Researcher: The target is a DUF4129 domain-containing protein from Micrococcales: MPAPLPEAVADELTRLVRRWQALPLDQALSFSAPVRALAQQYAAARHPGIPLPDLGPAVLPDQLTVVLYDALAAGDVTPAAAHADLVGLRRTLSARPNAGSRPVE

The starting design is an 86-residue minibinder: SLERLVREAMELAREAEEENPEKSELANLVALVALFAGFPDGTRPPARAVVRAILRRVKDARVGRESRELRRLVRELEREVPWLRQ

How does it sit on the target?

Modeller: Binder helix 2 lays L29, L32, L35 and F36 along the target from P53 to V66. On helix 3, V50 and V51 also meet target V66, and R57 forms a salt bridge with target D62. The loop between these helices reaches target R46 and H47. All the structures and outcomes here are computed predictions, untested by experiment.

Researcher: If the binder takes the substitution R57Y, what happens to binding?

Modeller: Predicted binding decreases. Tyrosine lacks the positive charge that paired with target D62, a likely cause, though the mutant cannot be placed reliably on the target. The starting design remains the baseline.

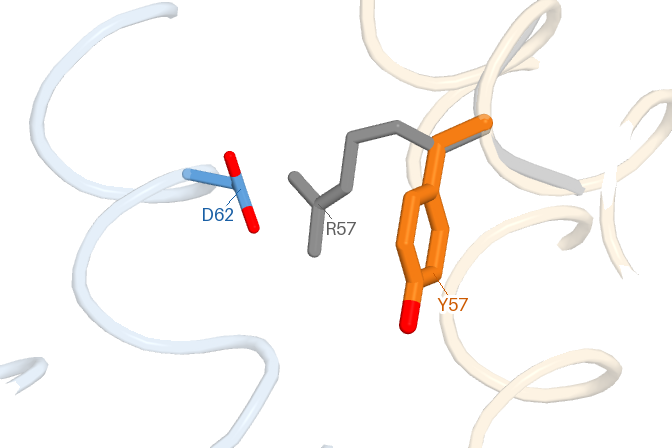
R57Y is overlaid on the earlier pose beside target D62, with the old side chain gray, the new one orange and target residues blue. Dashes in these pictures mark polar contacts in a single prediction; the discussion ignores those that don't recur across predictions.

Researcher: In which direction does V51W push binding?

Modeller: Sharply downward, in the prediction. Binder V51 rests against target V66, and with tryptophan no dependable pose emerges. The large ring probably cannot fit a space suited to valine.

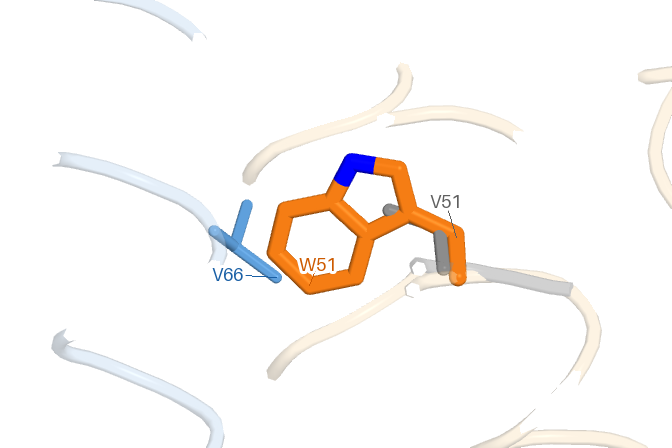
V51W is overlaid on the earlier pose beside target V66.

Researcher: How would you characterise the impact of E15R on the bound state?

Modeller: It is predicted to be greatly destabilised. E15, on binder helix 1, has no lasting contact with the target, and the mutant's placement is uncertain, so contacts do not explain this. The charge reversal might disturb the binder itself.

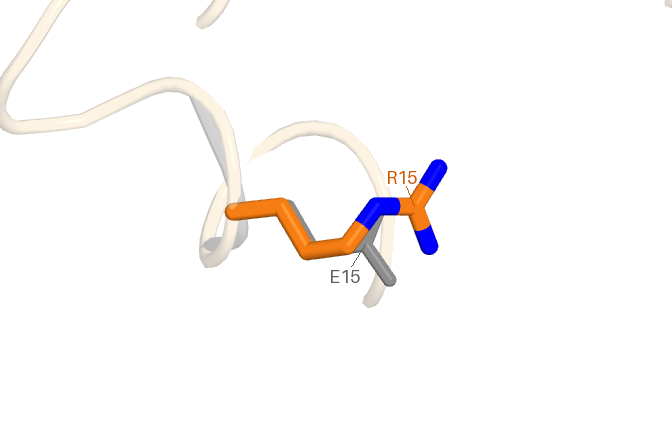
E15R is overlaid on the earlier pose, with no target residue near enough to draw.

Researcher: What is the expected effect of L32F?

Modeller: It is expected to diminish binding. This helix 2 leucine nestles among target L55, V59, D62 and Q63. Phenylalanine is hydrophobic too, but its rigid ring may be too broad there; the mutant has no trustworthy pose to confirm that.

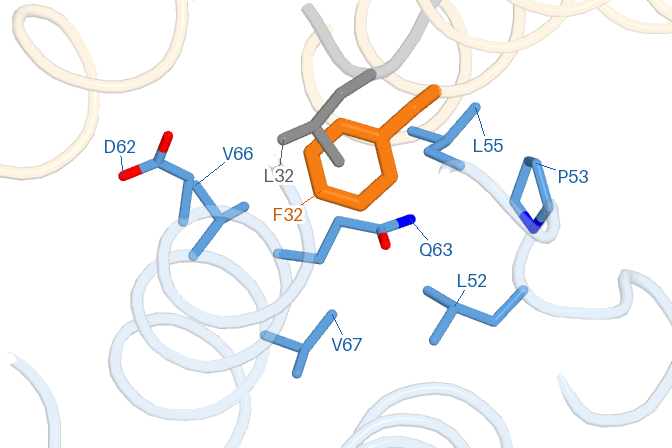
L32F is shown with target residues including L55, D62, Q63 and V66.

Researcher: Does N28G make the binder stick better?

Modeller: No, predicted binding stays roughly where it was. N28, on binder helix 2, lies against target L55 and hydrogen-bonds to its backbone, whereas glycine only grazes target L55 and V59. Binder D41 also loses its salt bridge to target R46, and binder A49 its contact with target P2. These interactions seem dispensable, but the substitution is not kept.

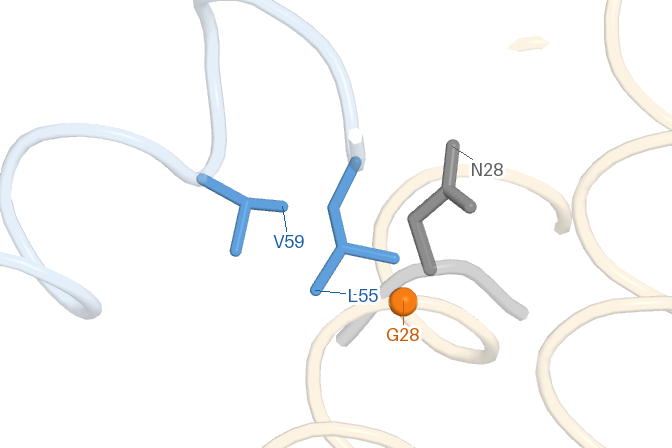
N28G is shown with target L55 and V59.

Researcher: What happens to binding with T43L?

Modeller: Predicted binding increases greatly. Threonine in the binder loop made no steady contact, while leucine reaches target V66 and D70, probably extending the hydrophobic cover over that valine. Binder F39 also gains contact with target I50, although binder D41 loses its salt bridge to target R46. This mutant becomes the baseline.

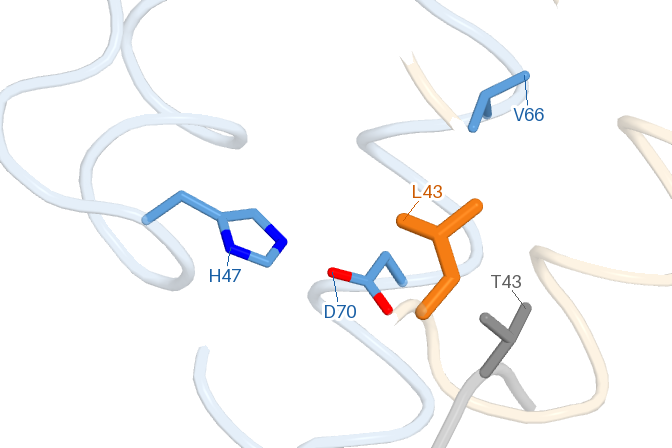
T43L is shown with target H47, V66 and D70.

Researcher: Which way does A47L push binding?

Modeller: Steeply downward, as modelled. In the baseline, this helix 3 alanine sits against target Y69 and D70. The mutant has no reliable pose, which suggests room for a methyl group but not for leucine.

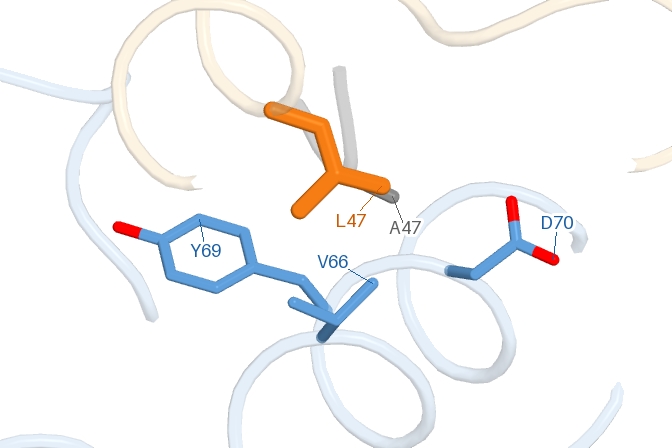
A47L is shown with target V66, Y69 and D70.

Researcher: How does G42R affect the bound state?

Modeller: Its predicted stability is essentially unaltered. This binder loop residue hydrogen-bonds to target R46 through its backbone, and arginine preserves that bond, which may be why the side chain matters little. The baseline keeps glycine.

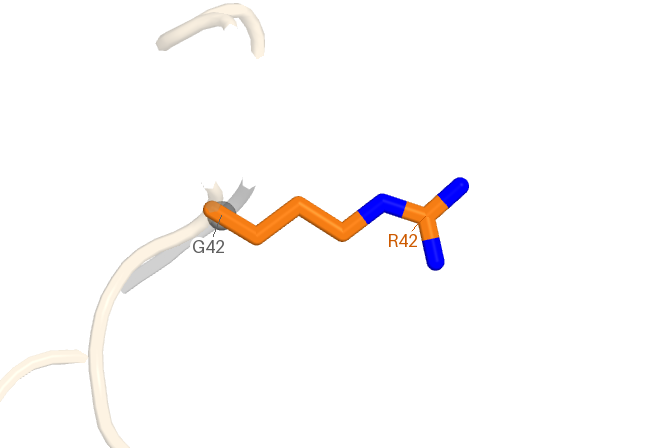
G42R is shown with no target residue near enough to draw.

Researcher: What effect should I expect from L43A?

Modeller: It is expected to weaken binding. Alanine gives up leucine's contact with target V66 and only brushes target D70. Binder G42 loses its hydrogen bond to target R46, though binder L32 gains contact with target V59. Leucine's reach appears to matter, and it stays.

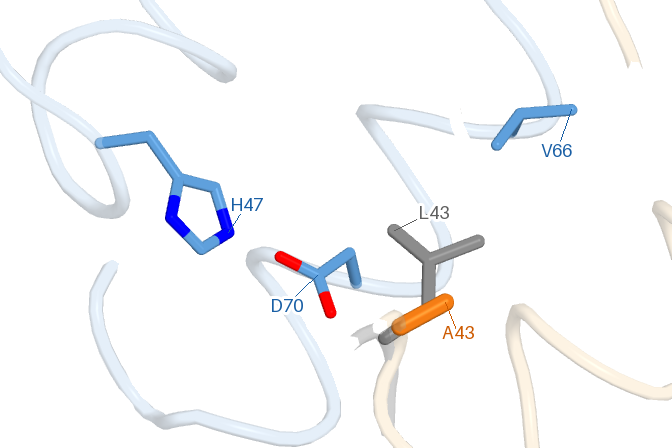
L43A is shown with target H47, V66 and D70.

Researcher: Does R57G give a tighter hold on the target?

Modeller: No, it makes predicted binding worse. The salt bridge to target D62 disappears, and glycine makes no lasting contact in its place. Tyrosine also fared worse here, pointing to the lost charge as the shared cause.

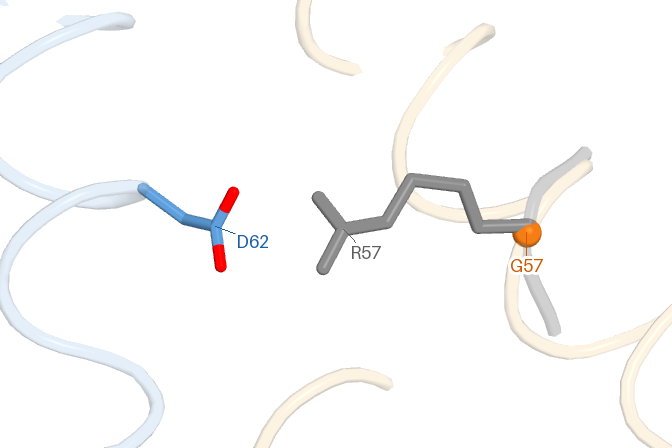
R57G is shown with target D62.

Researcher: If A31M goes in, what happens to binding?

Modeller: Computed binding stays about level. On helix 2, methionine turns alanine's glancing touch on target L55 into fuller packing. However, binder M10 loses that same leucine and binder E25 loses target A58, so the changes may cancel. The baseline is unchanged.

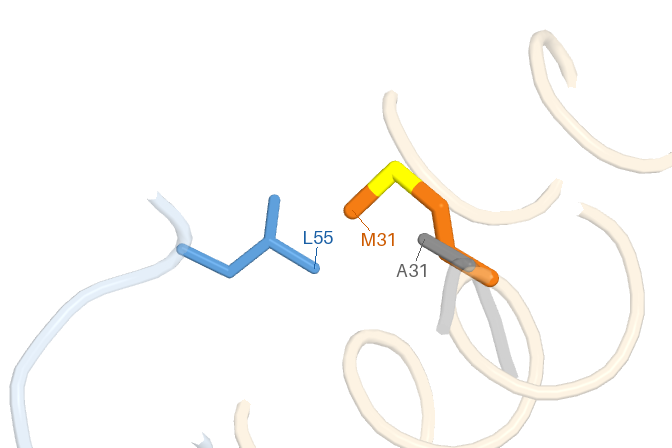
A31M is shown with target L55.

Researcher: In which direction does A49E move binding?

Modeller: Hardly anywhere, by prediction. Glutamate on helix 3 keeps alanine's contact with target P2 and adds a hydrogen bond to the backbone of target A3. A bond to a potentially mobile chain end may be worth little. Alanine stays.

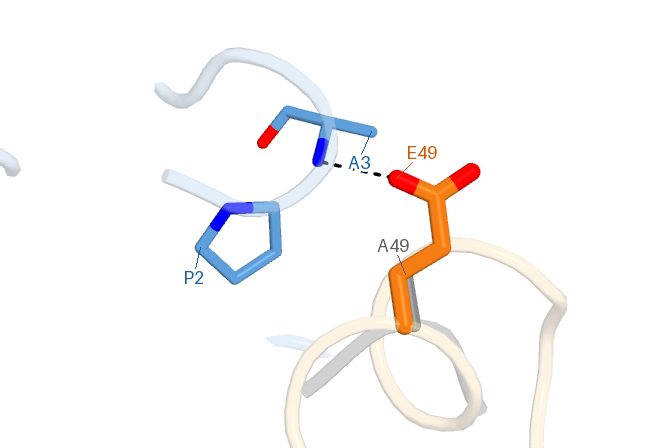
A49E is shown with target P2 and A3.

Researcher: What is the impact of A47F on the bound state?

Modeller: The modelled complex is strongly destabilised. Alanine fitted against target Y69 and D70, whereas phenylalanine leaves the pose uncertain. Together with A47L, this suggests that binder helix 3 approaches too closely here to accept bulk.

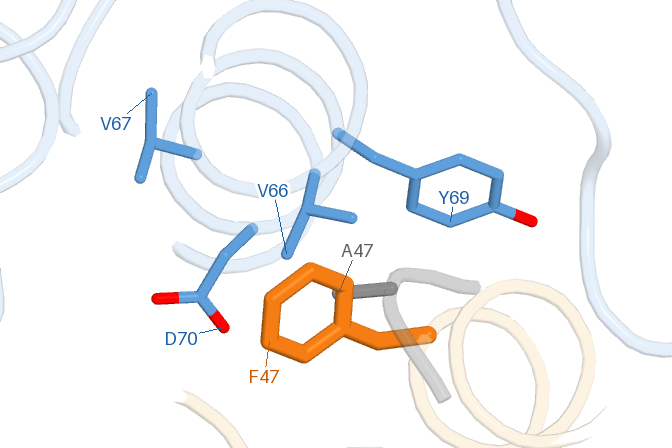
A47F is shown with target V66, V67, Y69 and D70.

Researcher: Briefly, what is the expected effect of L32E?

Modeller: It is expected to diminish binding severely. Glutamate still touches target L55, D62 and Q63, and even hydrogen-bonds to the backbone of Q63. But it brings a negative charge close to target D62, and repulsion plus the cost of burying that charge probably outweighs the bond. Elsewhere, binder P46 gains contact with target Y69, and binder R44 loses target A74.

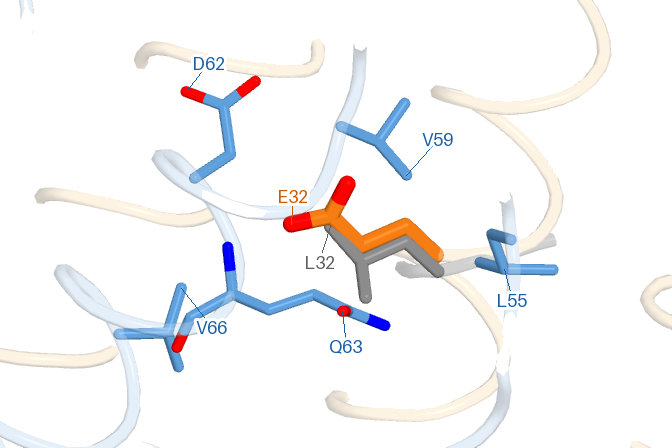
L32E is shown with target L55, V59, D62, Q63 and V66.

Researcher: Does A49Q help the binder stick?

Modeller: No, predicted binding remains much the same. Like glutamate, glutamine retains the contact with target P2 and bonds to the backbone of target A3. Neither the extra bond nor the charge seems to count for much, and the baseline stands.

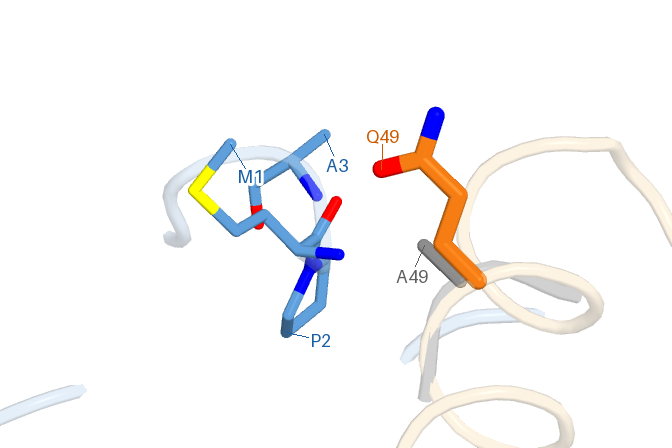
A49Q is shown with target M1, P2 and A3.

Researcher: What happens to binding when L35H is introduced?

Modeller: Predicted binding increases. Histidine on helix 2 lies against target P53, as leucine did. Binder N28 gains contact with target V59, while binder L32 loses target L55 and binder F39 loses target I50. The histidine ring may sit well against proline, but the contacts do not clearly explain the gain. The substitution is carried forward.

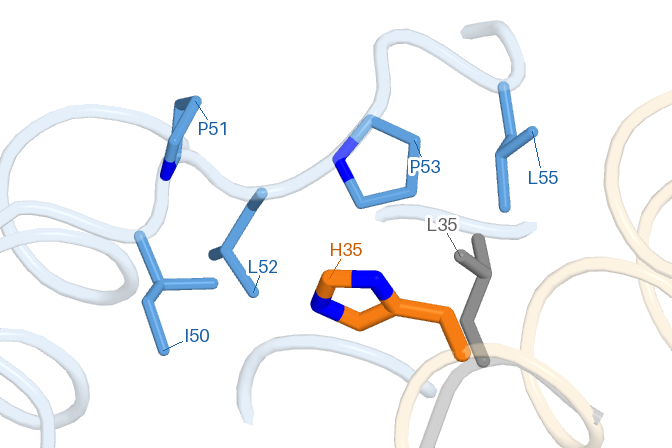
L35H is shown with target I50, P51, L52, P53 and L55.

Researcher: Which design ranks best overall?

Modeller: The T43L/L35H mutant, predicted to be far better than the start and to have a confidently placed interface: SLERLVREAMELAREAEEENPEKSELANLVALVAHFAGFPDGLRPPARAVVRAILRRVKDARVGRESRELRRLVRELEREVPWLRQ

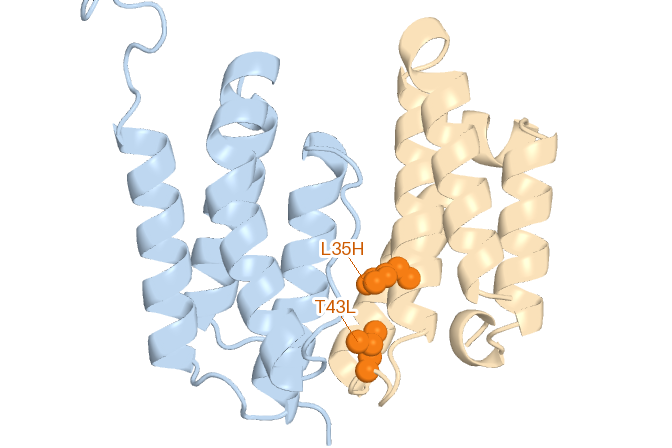
The whole final complex shows the target in pale blue, the binder in pale orange and the T43L/L35H side chains as orange spheres.

Researcher: What does this target want from a binder?

Modeller: The predictions favour hydrophobic cover around target V66, supplied by binder F36, L43, V50 and V51, although F36 and V50 were never varied. Position 43 does best with leucine's reach, and position 35 prefers histidine to leucine against target P53. Near target D62, they favour a positive charge at binder position 57 and leucine at 32.

They disfavour bulky replacements for binder A47 and V51, phenylalanine or a negative charge at 32, and arginine at 15, even though that position lies outside the interface. The substitutions at binder positions 28, 31, 42 and 49 make little predicted difference, so an added contact or hydrogen bond does not by itself mean a better design.